# Mutational analysis of a nanobody designed against a Mut7-C RNase domain protein

The target is a Mut7-C RNase domain-containing protein from Roseivirga; the sequence used may represent a single domain. Its binding site combines a helical face bearing both hydrophobic and charged side chains with the N-terminal segment and nearby loops.

Target sequence: MRCSSGKIQYDSQQLAEDALIDQHIYKGFAEHQGPQNVYECRDCGYWHMTSKNAERLPRLQEMIDSGEMRKKQQASQWERRF

The binder is a 116-residue nanobody, numbered sequentially along its chain.

Starting sequence: QVQLVESGGGLVQPGGRLRLSCAASGFDFGGFILQWYRQSPGTERELVAAILIFLGKTDYGDSVKGRFTISRDNAKTTVYLEMNSLKPEDTATYYCSAAHFDEEYWGRGTQVTVSS

A model of the two together, with the target as the first chain:
């Protein structure tokens, strides 16, 4: 289901955050590419991803700072080599 | 062409079990969230279960936690919902949905009826 904004509706904050992390790993986004955070939409009440805001999702930032995002992205590229 | 095809619905007695399947084709399956929603007439849809296909992480609605299990078979590009200990309140049309950032697809639904 889509919001009037055209964005996909996620049922919970946790689901939206998990999806965001999964997409970064799967797509191999560089640090400032792709969706950066999630928010609760006051118009539809569901959660959306956003590519632009003043603050990056803390979980994403922590994974970037620790090097874990890069490691998971590299593992993802290896698993998809067919 | 994108397709999501649900199957496995039917009539079952309380306490029974069913296994739903959602066969996906026409898109990059591994990059999506696959979700089961359910809806009864006159109500809003309810998220039943979700699985992040790449990472395998799962999530469940509170009303089904402990009774339902979502799983995936990436080789068959298929997601399953195993439903155990079924109750009359689980009666609904169950829909498979696939989502990725700005893409979203829905199946036609499969009916599950739990009745004596």

Each candidate is made from, and compared with, the best design so far, called the template. All structures and outcomes are computed predictions, and none has been tested experimentally.

## 1. H100D

Binder H100, in CDR3, rests against target Q23 and K27. H100D is expected to improve binding greatly, and the candidate becomes the template. The aspartate forms a salt bridge with target K27 and a backbone hydrogen bond to Y10, while neighboring binder F101 gains contact with target Q23 and K27. Pairing the lysine with a short acid probably settles the loop against the helix.

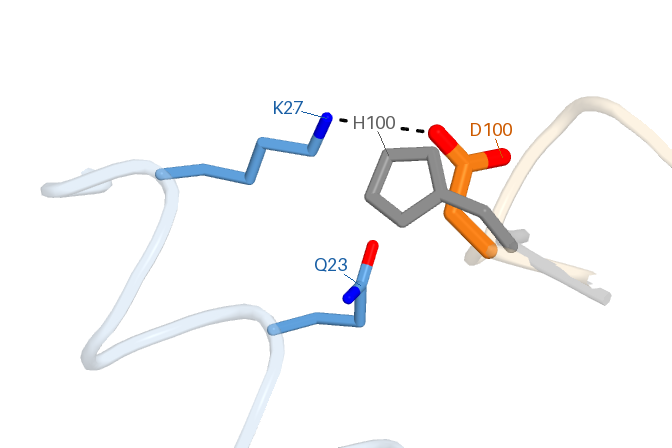
H100D beside target Q23 and K27, with the old side chain gray, the new one orange and target residues blue. In every panel, a dashed line is a polar contact in that particular model; the text counts only contacts that most of the models share.

## 2. G31D and D100E

Binder G31, in CDR1, hydrogen-bonds through its backbone to target Q23, and D100 engages target Y10 and K27. In the prediction, G31D with D100E seems to diminish affinity sharply, so the template stays. The complex cannot be modelled reliably. A side chain at 31 may crowd the helix, or the longer acid may displace CDR3, but the effects cannot be separated.

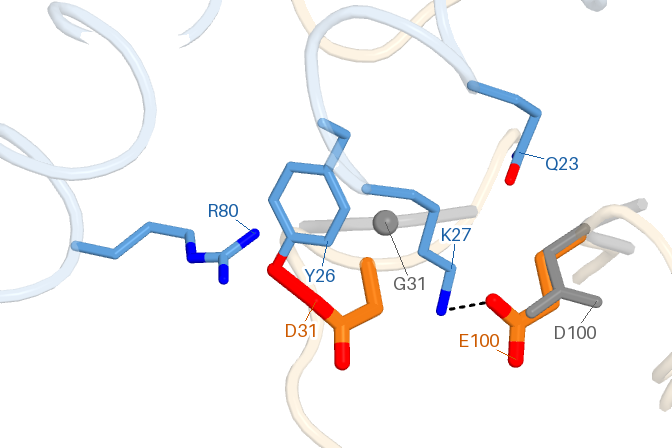
G31D and D100E, with target Q23, Y26, K27 and R80.

## 3. F54Y

Binder F54, in CDR2, lies against target I25, Y26 and S76. The F54Y variant is predicted to perform on par with the template, which is retained. Tyrosine preserves these contacts and adds a hydrogen bond to target E79. That bond may bring little because an exposed glutamate is already well satisfied by water.

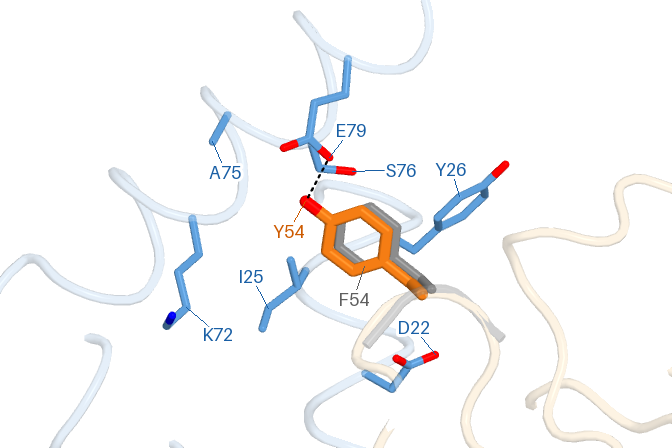
F54Y among target D22, I25, Y26, K72, A75, S76 and E79.

## 4. D28M

Binder D28, in CDR1, touches and hydrogen-bonds to target Y26. Of the template and the D28M variant, the better predicted binder is the template, by a wide margin. Methionine only grazes the tyrosine, and binder F101 loses target Q23, K27 and F29. The aspartate's hydrogen bond, which methionine cannot replace, may help position the wider interface.

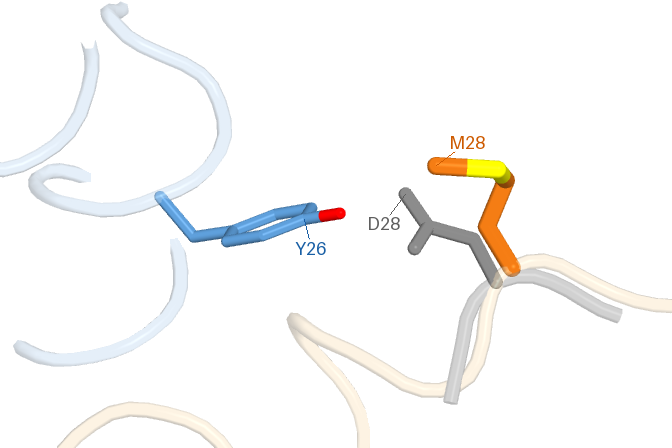
D28M next to target Y26.

## 5. L52R and E104D

Binder L52, in CDR2, covers target D18, A19 and D22, while E104, in CDR3, contacts target I8 and M1, hydrogen-bonding to the latter's backbone. With L52R and E104D, predicted affinity worsens markedly, and both are discarded. No dependable binding arrangement emerges. Despite the nearby acids, arginine may be too large for the space over target A19, although its effect is not isolated.

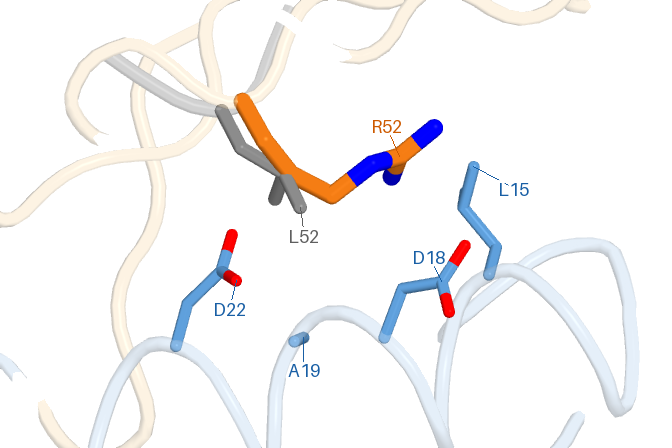
L52R, with target L15, D18, A19 and D22.

## 6. I33Y and E104D

Binder I33, in CDR1, touches target L15, and E104 meets target M1 and I8. Together, I33Y and E104D decrease predicted affinity, leaving the template unchanged. Y33 contacts target Y10 instead of L15. D104 keeps the hydrogen bond and gains a salt bridge with target R2, but no longer lies against M1. The lost nonpolar contacts may outweigh the new ion pair.

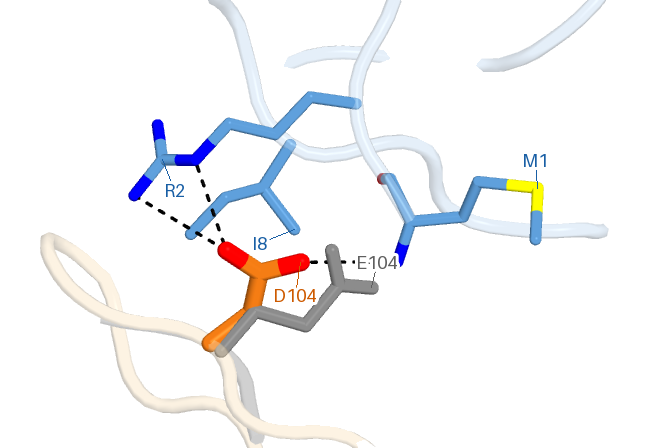
E104D beside target M1, R2 and I8.

## 7. G30I and F101T

Binder G30, in CDR1, scarcely reaches target Y26; F101 contacts target Q23, K27, F29 and P35. G30I with F101T is expected to weaken binding and is not kept. I30 now meets target Y26. T101 hydrogen-bonds to target K27 but loses F29, and binder D100 loses its bond to target Y10. Threonine plausibly covers this patch less well than an aromatic ring, though either mutation could be responsible.

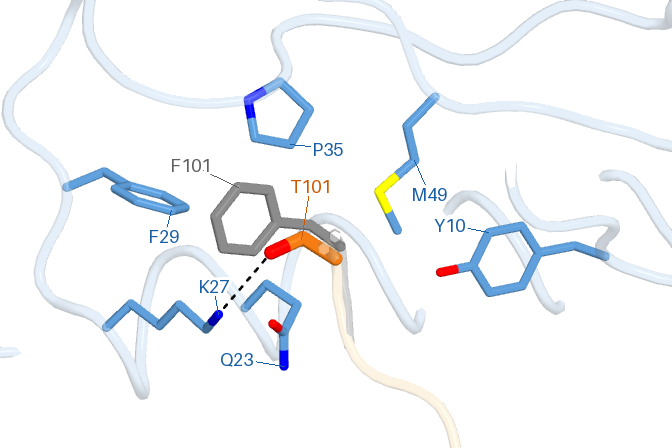
F101T among target Y10, Q23, K27, F29, P35 and M49.

## 8. D28I

Binder D28 supplies a hydrogen bond to target Y26. As modelled, D28I seems to diminish affinity severely, and the template stands. Isoleucine leaves Y26 and merely brushes target F82, while binder G31 and F101 lose interactions with target Q23. As with methionine, removing the polar group appears to disturb contacts well beyond position 28.

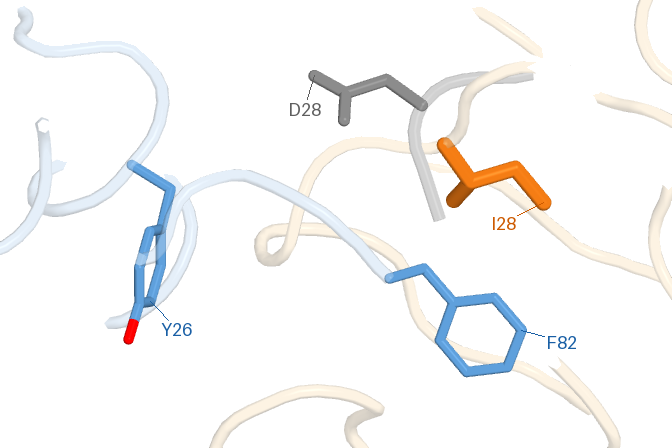
D28I, with target Y26 and F82.

## 9. L52A and F54L

Binder L52 and F54 together cover the target helix from D18 to Y26, with F54 also reaching S76. The L52A/F54L variant is predicted to perform far worse than the template and is dropped. Alanine hardly meets the helix, and leucine gains a backbone hydrogen bond to target D22 but loses S76. The salt bridges from binder K57 to target D18 and binder D100 to target K27 disappear. Shrinking both side chains probably loosens the fit.

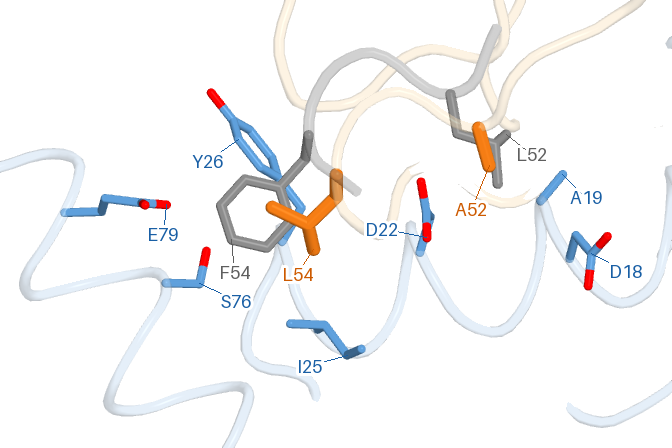
L52A and F54L, with target D18, A19, D22, I25, Y26, S76 and E79.

## 10. A50I

Binder A50, in CDR2, makes marginal contact with target L15. Between the template and the A50I variant, the prediction favors the template. Isoleucine reaches target Y10 and L15, but binder I33 loses L15, and framework Y37 loses its hydrogen bond and contact with target D11. The added bulk seems to displace useful neighbors.

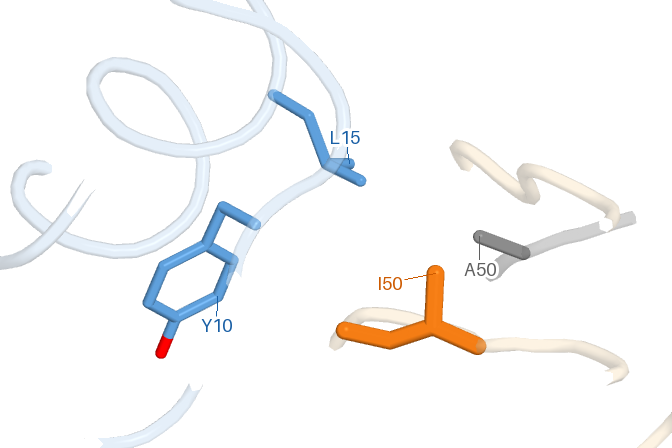
A50I beside target Y10 and L15.

## 11. G30D and G31K

Binder G30 lies at the edge of target Y26, and G31 bonds through its backbone to target Q23. With G30D and G31K, predicted affinity worsens greatly, so neither is kept. The binder cannot be placed with confidence. Both candidates that replace G31 share this result, suggesting a need for glycine's small size or flexibility, but each carries a second mutation.

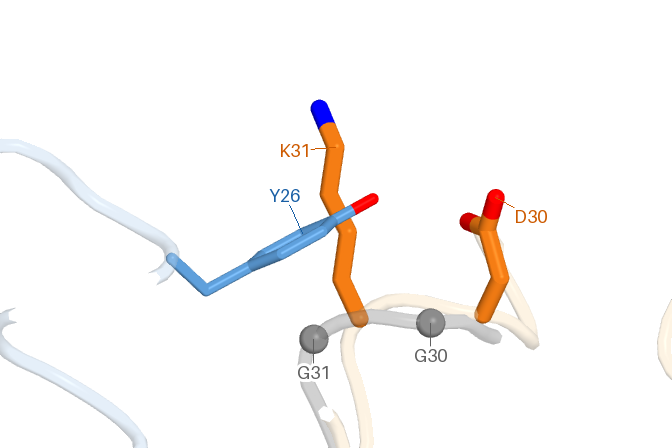
G30D and G31K near target Y26.

## 12. L55S

Binder L55, in CDR2, rests on target D22 and I25. L55S increases predicted affinity, and this candidate becomes the template. Serine gives up I25 but hydrogen-bonds to target D22 through both backbone and side chain, and binder F54 gains contact with that aspartate. A small hydroxyl group probably suits the carboxylate better than leucine's hydrocarbon does.

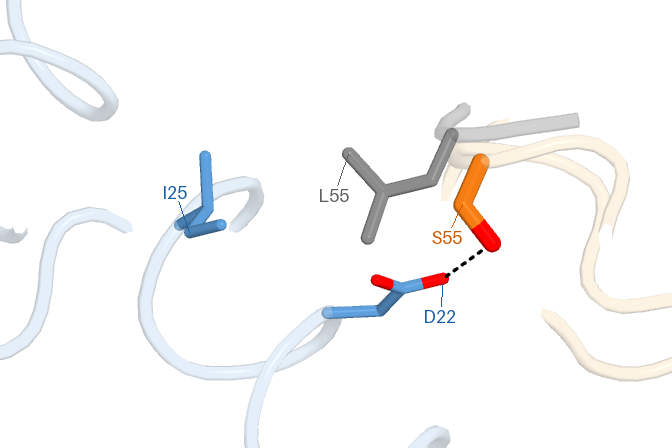
L55S beside target D22 and I25.

## 13. L52T and D100E

Binder L52 now contacts target L15, D18 and A19, while D100 engages target Y10 and K27. L52T with D100E is expected to weaken binding substantially, and the template is retained. Threonine hydrogen-bonds to target D22 but loses L15 and A19, and binder K57 loses its salt bridge with target D18. Glutamate keeps the K27 salt bridge but not the bond to target Y10. Shape may matter at both positions, since new or conserved polar contacts do not compensate.

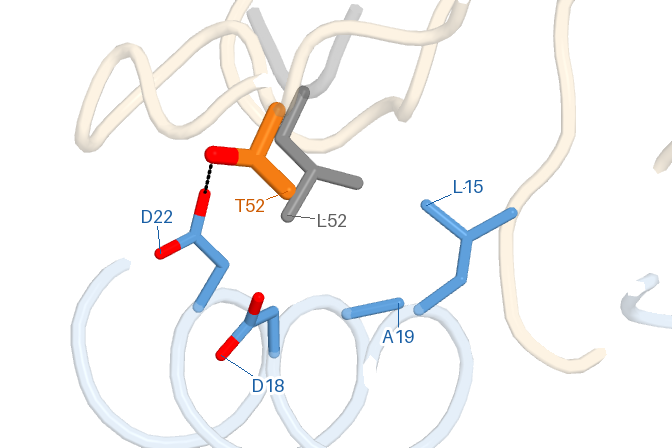
L52T, with target L15, D18, A19 and D22.

## 14. A99K

Binder A99, in CDR3, touches target I8. In the model, A99K seems to leave affinity intact, and it is not adopted. Lysine adds contact with target Y10 and a hydrogen bond to the Q9 backbone, but binder I33 loses target L15 and binder E104 loses target I8. The gains and losses may cancel.

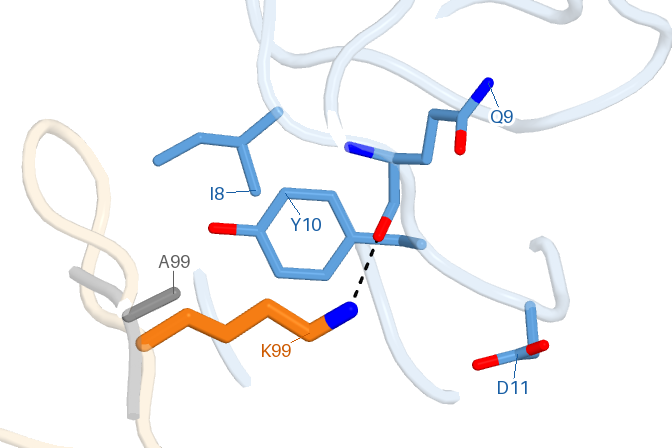
A99K beside target I8, Q9, Y10 and D11.

## 15. I33L and F54Y

Binder I33 touches target L15, and F54 contacts target D22, I25, Y26 and S76. The I33L/F54Y variant is predicted to perform better than the template and replaces it. Leucine reaches target Y10 while keeping L15; tyrosine retains the phenylalanine's contacts, here without bonding to target E79. F54Y alone was neutral on an earlier template, which points toward leucine's broader contact, although I33L is never tested alone.

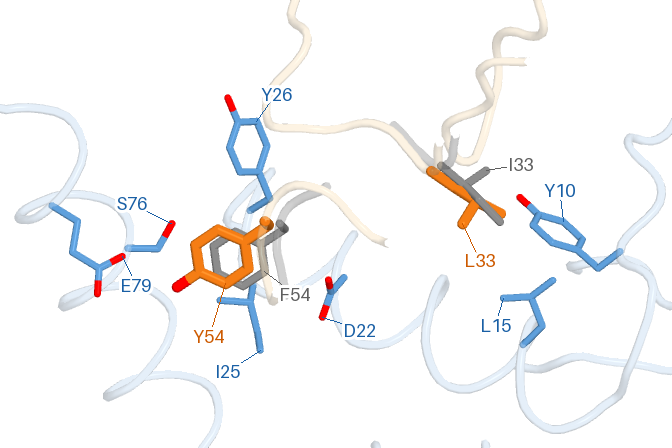
I33L and F54Y, with target Y10, L15, D22, I25, Y26, S76 and E79.

## 16. Y54D and S55K

Binder Y54 spans target D22, I25, Y26 and S76, and S55 hydrogen-bonds to target D22. Of the template and the Y54D/S55K variant, the template is by far the better predicted binder. The variant yields no trustworthy complex. Losing the ring, placing an acid near target D22 and E79, and removing the serine hydroxyl could each contribute.

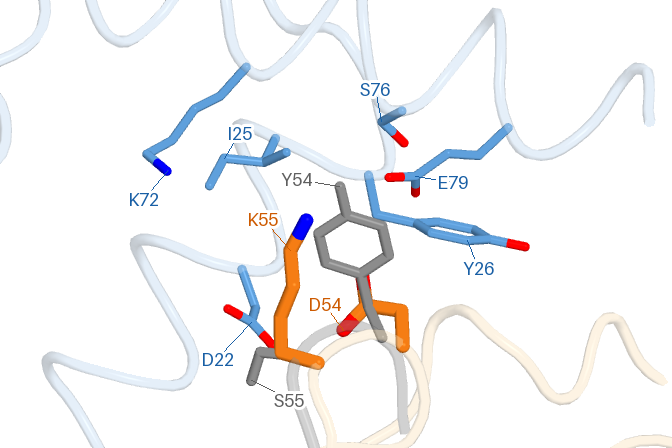
Y54D and S55K laid onto the template's pose, with target D22, I25, Y26, K72, S76 and E79.

## The resulting design

The best design is candidate 15, carrying I33L, F54Y, L55S and H100D. Its interface is modelled with confidence, and it is predicted to bind far better than the starting nanobody.

Final sequence: QVQLVESGGGLVQPGGRLRLSCAASGFDFGGFLLQWYRQSPGTERELVAAILIYSGKTDYGDSVKGRFTISRDNAKTTVYLEMNSLKPEDTATYYCSAADFDEEYWGRGTQVTVSS

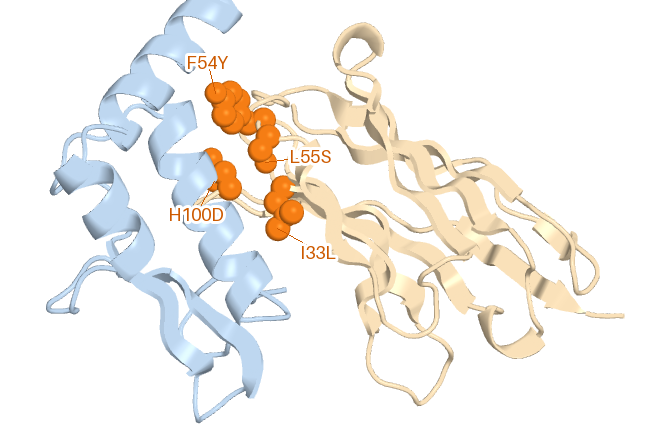
The final complex, with the target pale blue, the binder pale orange and side chains that differ from the start as orange spheres.

## What the target asks of a binder

The predictions favor short polar side chains at specific points along the target helix: aspartate at binder 100 for target K27, serine at 55 for target D22, and aspartate at 28 for target Y26. These have the clearest support, because each position is changed alone.

Paired mutations suggest, less firmly, leucine at binder 33 for target Y10 and L15, leucine at 52 over target A19, an aromatic ring at 54 against target I25 and Y26, and phenylalanine at 101 against target F29 and P35. Binder Y37, R45, L47, D102, E104 and W106 hold the target's N-terminal segment, and binder K57 pairs with target D18, though of these only E104 is varied.

The predictions disfavor hydrophobic replacements at binder 28 and added bulk at 50. Combinations that replace the CDR1 glycines, alter L52, shorten E104, lengthen D100 or remove the rings at 54 and 101 also fare poorly. An added contact offers little predicted benefit when it displaces existing ones.